Q: The target is filamentous hemagglutinin from Bacillota.

Target sequence: MKSSSGGNHPRSASEGTVKDTNEGLYKRGGFRKGARANAESEAPKNVSGKMICPTCGKDIPDSITINTKNGPVKRIGYDLDHYPDTWAERVASMKAGEVPPTRAEVLDEYNARLRVQCHECNISHKYEGVEGTYKGVNKDD

Starting minibinder sequence: MREIIENAADDYLVYINDLGLLEQSDAEIVKMIRKTLDKKGIKVDLSDSQILYYYRQYRKELDQ

Here is the predicted structure of the unmutated complex.
């Protein structure tokens, strides 16, 4: 079931470090370059080869601007979405198992089954678990 | 020590991902990791180069 079992270097949360050890096991982590590249490769595209959002159909811009407390910031035009199971659902599933995962296994799951989604759809939470109906015009591998 | 730096790096990576930012300069990475450790009350006796070394090793593992 887990795609990255075996040869990983296990990291134990029980090394007796800080008081956050058990709280850190299921926390989010970084997205891998390979996972991002795969999501971009699988994203639906329009006739120009530009990514479109699977849940609303809008073109994914190269960048968007968000307002922060330090002023406006230019950012990437999409988010990576955990689909069809949300991150919360995946954490619940891992906690229900008889054996706790390693931190490495949690990070593997964090990077599994990601799709490109426009920032607006992602932050709306309207499309959690919802299959995107906008398939684009390119062959989808 | 490795686990401590990796945990702080996770916070940094989530932060930049939530903002949709590309990877920052080495100086900014070190600054953010030290800020996270300070917020958690964790003191490390590591140079900037040592922090970057742990971060880069962790990044390689993440990027497989």
């Amino acid at each position: 079931m887990k795609s990255s079992s075996g040869g990983n270097h296990p990291r134990s949360a029980s090394e007796g470090t800080v008081k956050d050890t058990n709280e850190g096991l299921y926390k989010r982590g970084g997205f891998r370059k390979g996972a991002r590249a795969n999501a971009e490769s699988e994203a639906p595209k329009n006739v120009s080869g530009k990514m479109i959002c699977p849940t609303c159909g809008k073109d994914i811009p190269d960048s968007i601007t968000i307002n922060t407390k330090n002023g406006p910031v230019k950012r990437i035009g999409y988010d990576l979405d955990h689909y069809p199971d949300t991150w919360a659902e995946r954490v619940a599933s891992m906690k229900a198992g008889e054996v706790p995962p390693t931190r490495a296994e949690v990070l593997d799951e964090y990077n599994a089954r990601l799709r490109v989604q426009c920032h607006e759809c992602n932050i709306s939470h309207k499309y959690e678990g919802v299959e995107g109906t906008y398939k684009g015009v390119n062959k989808d591998d | 020590m490795r686990e401590i730096i990796e945990n702080a790096a996770d916070d940094y990576l989530v932060y930049i991902n939530d903002l949709g930012l590309l990877e920052q300069s080495d100086a900014e990475i070190v600054k953010m990791i030290r800020k996270t450790l300070d917020k958690k009350g964790i003191k490390v006796d590591l140079s900037d180069s040592q922090i970057l070394y742990y971060y880069r090793q962790y990044r390689k593992e993440l990027d497989q």

A: All structures and binding outcomes here are computed predictions, not measurements.

Q: What does I4F do to the binder?

A: Predicted affinity is essentially unchanged. Neither isoleucine nor phenylalanine at this position in helix 1 makes steady contact with the target. The pose shifts, but the ring finds no partner, and the swap is dropped.

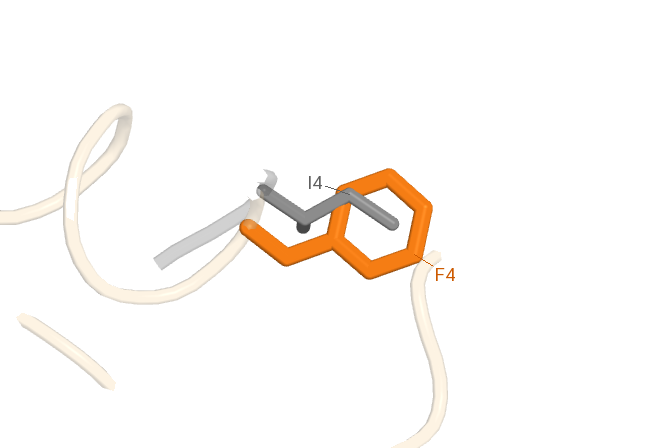
The I4F swap, with the old side chain gray and the new one orange; target residues, blue in these close-ups, are too distant to appear. Dashes in these pictures mark polar contacts in a single prediction; only those that persist from model to model count as bonds in the text.

Q: What about D10S?

A: Predicted affinity decreases. The binder's Asp10, in helix 1, rests against target Gly29 and forms a salt bridge with target Arg103. With serine, no reliable pose emerges, plausibly because a short, neutral side chain cannot replace that charge pairing. Asp10 stays.

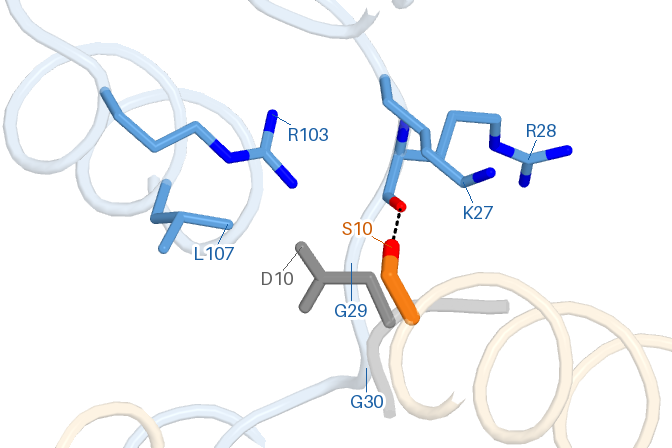
D10S with target Lys27 through Gly30, Arg103 and Leu107.

Q: How does E3K fare?

A: The predicted effect is neutral. Position 3 in helix 1 has no lasting target contact with either charge. The binder shifts and its Leu22 settles against target Ile76, without a clear benefit, so the parent sequence stands.

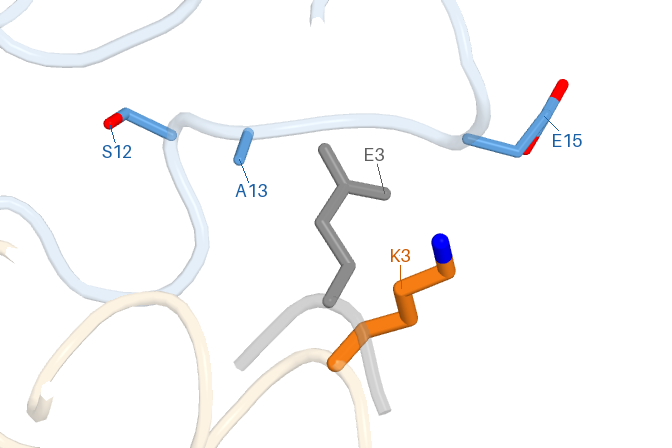
E3K with target Ser12, Ala13 and Glu15.

Q: And T36Y?

A: Predicted affinity increases, and this mutant becomes the parent sequence. Neither residue at this helix 2 position touches the target steadily, so the effect is probably indirect. In the shifted pose, the binder's loop residue Leu22 lies against target Arg75 and Ile76. Meanwhile, binder Leu62 loses its backbone hydrogen bond to target Arg32, and binder Asp63 its bond to the backbone of target Lys33. The contacts alone don't show why this trade is favorable.

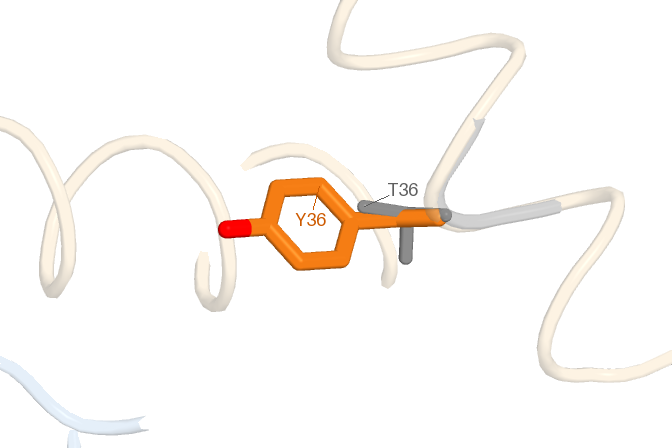
T36Y, with the old binder overlaid on the new pose and no target residue near enough to draw.

Q: What happens with L13P, V14A and L22E together?

A: The predicted effect is strongly negative, and all three are dropped. In the parent sequence, Leu13 covers target Gly30, Val14 meets target Arg28 and Gly29, and Leu22 lies along the target strand from Lys74 to Ile76. The mutant has no dependable pose. Proline may disrupt helix 1, alanine offers less surface, and glutamate puts charge on a packing contact, but their contributions can't be separated.

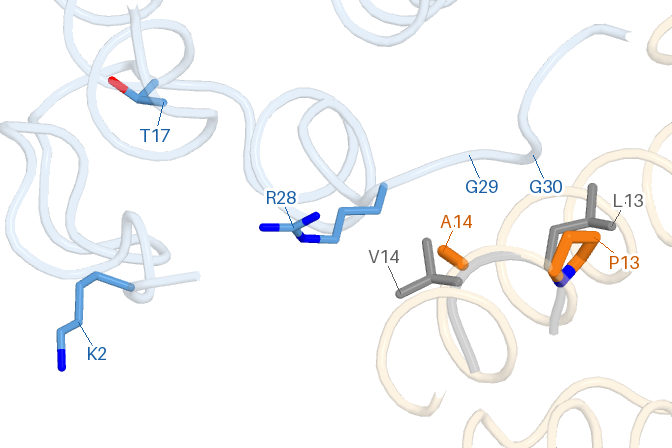
V14A and L13P with target Lys2, Thr17, Arg28, Gly29 and Gly30.

Q: What does Y15M do?

A: Predicted affinity decreases sharply, so Tyr15 is retained. This helix 1 residue has no steady target contact, yet methionine leaves the binder's placement uncertain. The interface doesn't explain this; the ring may support the binder's own fold.

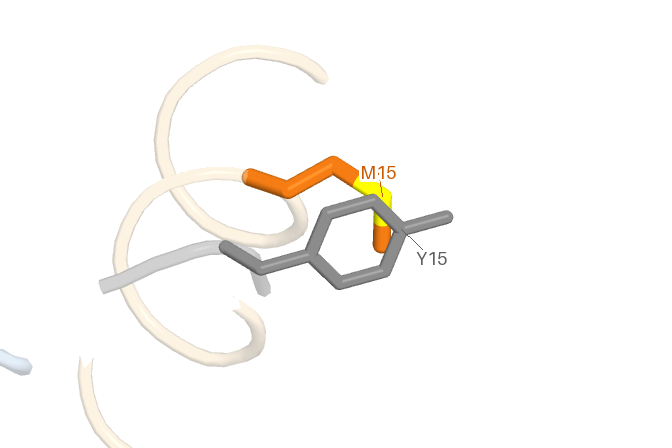
Y15M, with no target residue within drawing range.

Q: How about D10T?

A: The predicted effect is strongly negative. Like serine, threonine lacks the charge to pair with target Arg103, and no reliable pose is found. Both results suggest that a hydroxyl is a poor substitute for this carboxylate, and Asp10 remains.

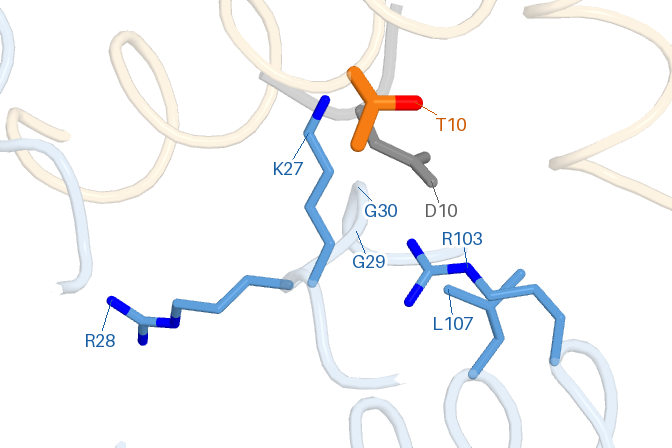
D10T with target Lys27 through Gly30, Arg103 and Leu107.

Q: What comes of D18R?

A: There is a large decrease in predicted affinity. The binder's Asp18, in helix 1, forms a salt bridge with target Arg28. Arginine would set two positive charges together there, and the model cannot place the mutant with confidence. The swap is discarded.

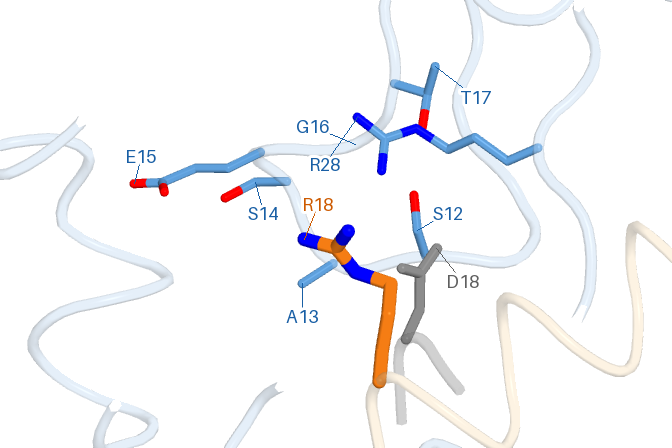
D18R with target Ser12 through Thr17 and Arg28.

Q: And D18E?

A: Predicted affinity again decreases steeply, and Asp18 stays. Glutamate keeps the negative charge but adds a methylene, and it too yields no trustworthy pose. Charge alone is therefore not enough: the pairing with target Arg28 seems to depend on aspartate's shorter reach.

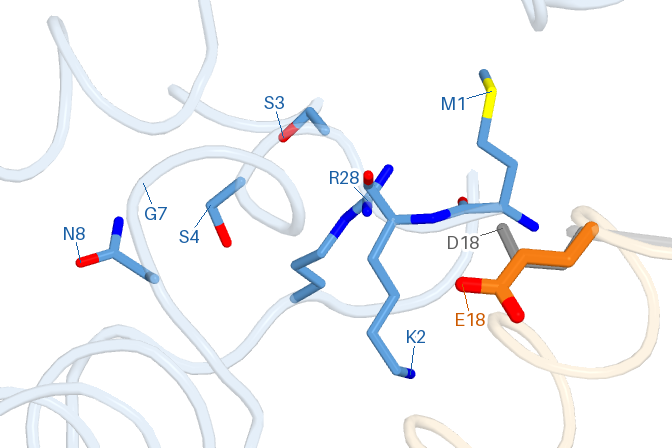
D18E with target Met1 through Ser4, Gly7, Asn8 and Arg28.

Q: What do N17D and Q57R do together?

A: Predicted affinity increases greatly, and both enter the parent sequence. Asn17, in helix 1, simply rests against target Phe31. In a shifted pose, Asp17 keeps that contact, adds a hydrogen bond to the Phe31 backbone and forms a salt bridge with target Arg36. An acid of nearly the same shape suits this basic patch. Position 57, in helix 3, has no steady contact before or after, so Asp17 is the likelier cause, though this mutant doesn't isolate it.

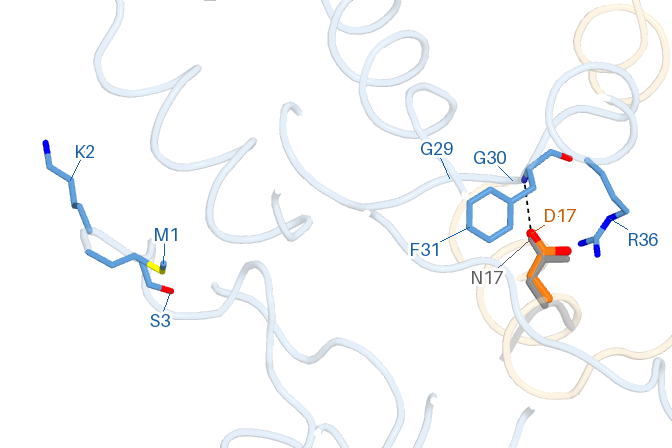
N17D with target Met1 through Ser3, Gly29 through Phe31 and Arg36.

Q: How do L19Y and L22E fare?

A: Their predicted effect is strongly negative. In the parent sequence, Leu19 in helix 1 grazes target Ile66 and Arg75, while Leu22 brushes target Ile76. Tyr19 presses against target Ile66 and Thr68 and makes a backbone hydrogen bond to Arg75, and Glu22 lies against Ile76. These fuller contacts come with a different pose, which may fit less well overall, and a charge beside isoleucine could be costly. Neither swap is kept.

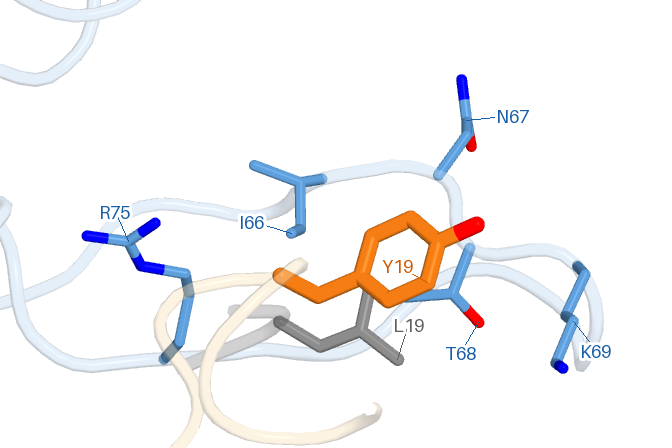
L19Y with target Ile66 through Lys69 and Arg75.

Q: What about N7L, D17V and L19Q?

A: Predicted affinity decreases markedly, leaving the parent sequence unchanged. The binder's Asn7, in helix 1, hydrogen-bonds to target Lys27 through both side chain and backbone. Leucine cannot make the side-chain bond, valine cannot reproduce Asp17's bonds to target Phe31 and Arg36, and glutamine makes a light hydrophobic contact polar. No convincing pose remains, and any of the three could contribute.

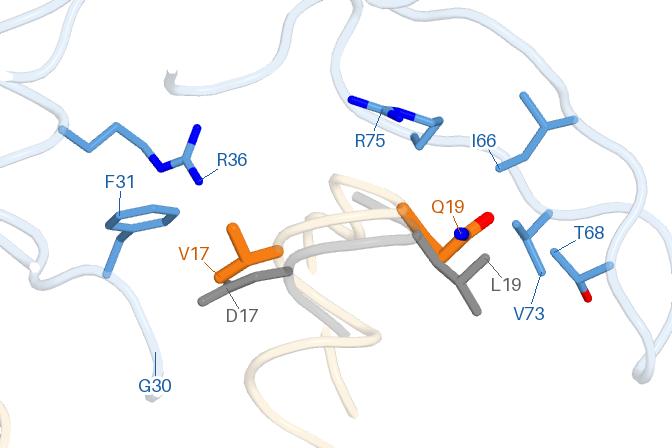
D17V and L19Q with target Gly30, Phe31, Arg36, Ile66, Thr68, Val73 and Arg75.

Q: What does V14L do?

A: The predicted effect is large and negative. Val14 fits against target Arg28 and Gly29, whereas leucine keeps only the Arg28 contact as the pose shifts. The compact valine probably lets helix 1 sit closer to this loop. Binder Leu62 regains its backbone bond to target Arg32, but that doesn't compensate, and Val14 stays.

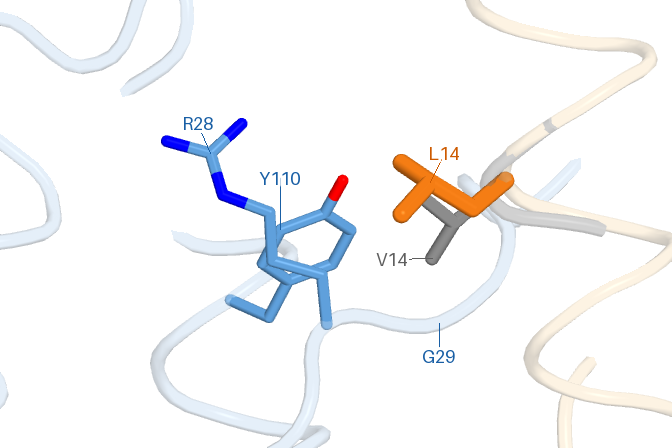
V14L with target Arg28, Gly29 and Tyr110.

Q: And D18Y with L19Q?

A: Predicted affinity decreases substantially, so both are dropped. Tyr18 gives up the salt bridge to target Arg28 for glancing contacts with target Arg75 and His119. Gln19 skims target Ile66 and Arg75 much as leucine does. The pose shifts and the Leu62 bond to target Arg32 returns, but the lost salt bridge probably matters more.

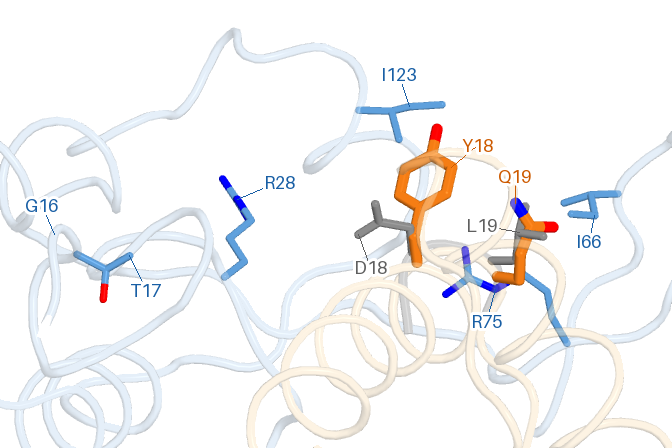
D18Y and L19Q with target Gly16, Thr17, Arg28, Ile66, Arg75 and Ile123.

Q: What happens with I16K, I33L and L62A?

A: The predicted effect is positive, and all three join the parent sequence. Position 16 in helix 1 and position 33 in helix 2 lack steady target contacts before and after. In helix 3, Leu62 only brushes target Arg32, while Ala62 makes a backbone hydrogen bond to it in a shifted pose. A smaller side chain may ease that approach, but the bond also appears with leucine in less favorable mutants, and no single swap can be credited.

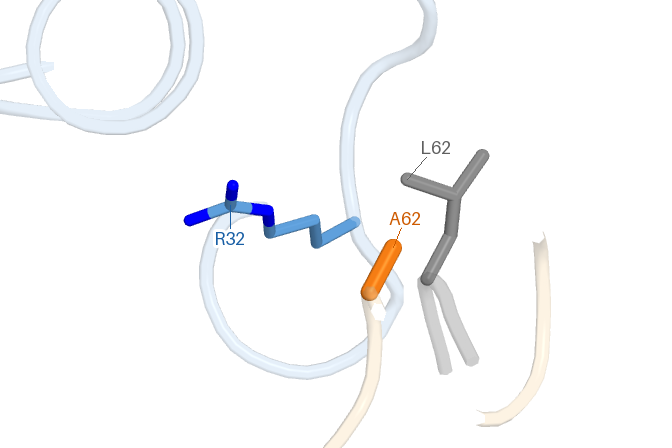
L62A with target Arg32.

Q: How do L13F and D17N turn out?

A: A large decrease in predicted affinity follows, with no reliable pose, and neither is kept. Asparagine removes the charge that pairs with target Arg36, while phenylalanine puts a rigid ring where Leu13 meets target Gly30. The starting binder has a defined pose with Asn17, so crowding at position 13 may contribute.

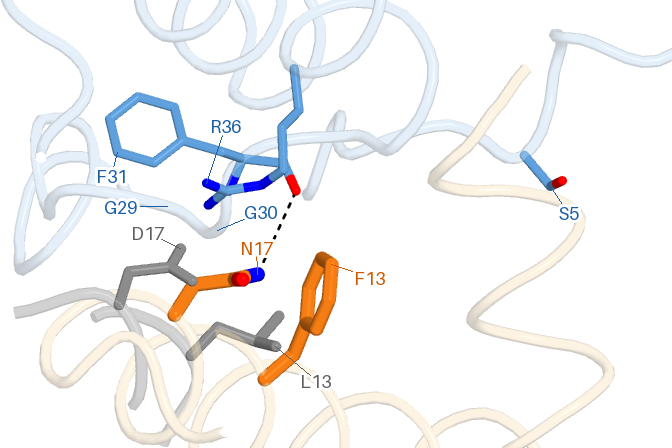
D17N and L13F with target Ser5, Gly29 through Phe31 and Arg36.

Q: What about V14W?

A: Predicted affinity decreases. Tryptophan contacts target Asn22 and Arg28 but, like leucine, loses Gly29. Binder Leu19 gains a backbone hydrogen bond to target Arg75, while binder Asp18 loses its salt bridge to Arg28. Extra bulk again seems to spoil the fit against this loop, so Val14 remains.

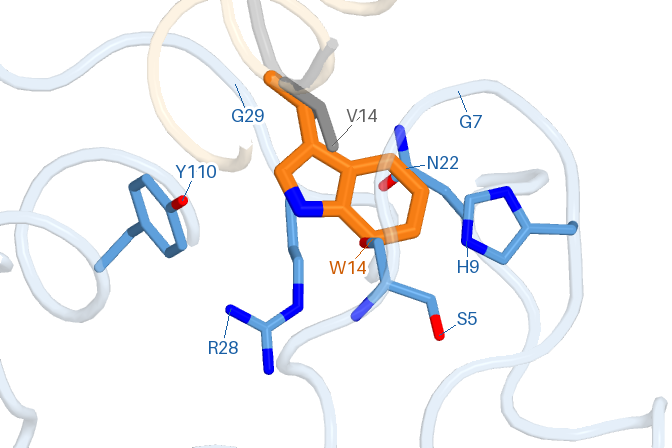
V14W with target Ser5, Gly7, His9, Asn22, Arg28, Gly29 and Tyr110.

Q: And N7Y, L13S and D18H?

A: The predicted effect is strongly negative, and the parent sequence stands. Tyrosine replaces the small amide bonded to target Lys27, serine offers less cover for target Gly30, and histidine removes the acid paired with target Arg28. The mutant cannot be placed confidently, and the three effects can't be told apart.

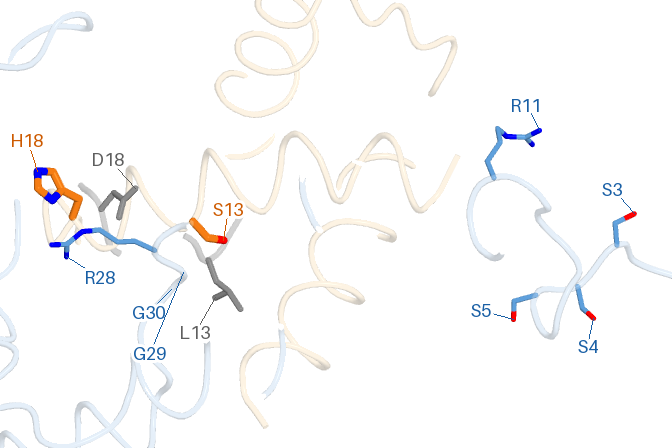
D18H and L13S with target Ser3 through Ser5, Arg11 and Arg28 through Gly30.

Q: Which design is best overall?

A: It carries I16K, N17D, I33L, T36Y, Q57R and L62A. Its predicted affinity is far higher than that of the starting binder, and its interface is modelled with confidence.

Final sequence: MREIIENAADDYLVYKDDLGLLEQSDAEIVKMLRKYLDKKGIKVDLSDSQILYYYRRYRKEADQ

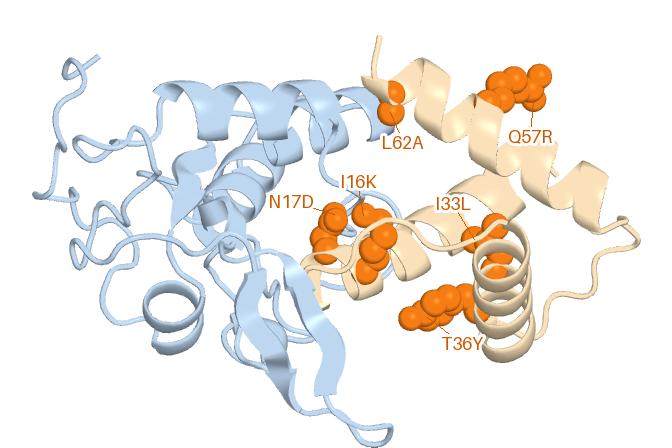
The whole final complex, with the target pale blue, the binder pale orange and side chains that differ from the start as orange spheres.

Q: What does this target want from a binder?

A: The predictions favor an acidic helix laid along the target loop from Lys27 to Phe31. The binder's Asp10, Asp11, Asp17 and Asp18 pair with target Arg103, Lys27, Arg36 and Arg28, respectively, and binder Asn7 also hydrogen-bonds to Lys27. Among these polar residues, Leu13 and the compact Val14 supply hydrophobic packing over the target's Gly29 and Gly30.

At the edges, binder Gly20 bonds backbone to backbone with target Ile76, while binder Ala62 and Asp63 hydrogen-bond to target Arg32 and Lys33. Binder Lys40 remains near the like charge of target Lys27, a possible weakness that is untested.

The predictions disfavor replacing Asp10 with a small hydroxyl residue, lengthening or reversing the charge of Asp18, enlarging Val14, and exchanging Tyr15 for methionine. Changes to Asn7, Leu13, Leu19 and Leu22 also fare poorly, though only in combinations. Added contacts appear to be worth little when they disturb the fit of helix 1 and its salt bridges.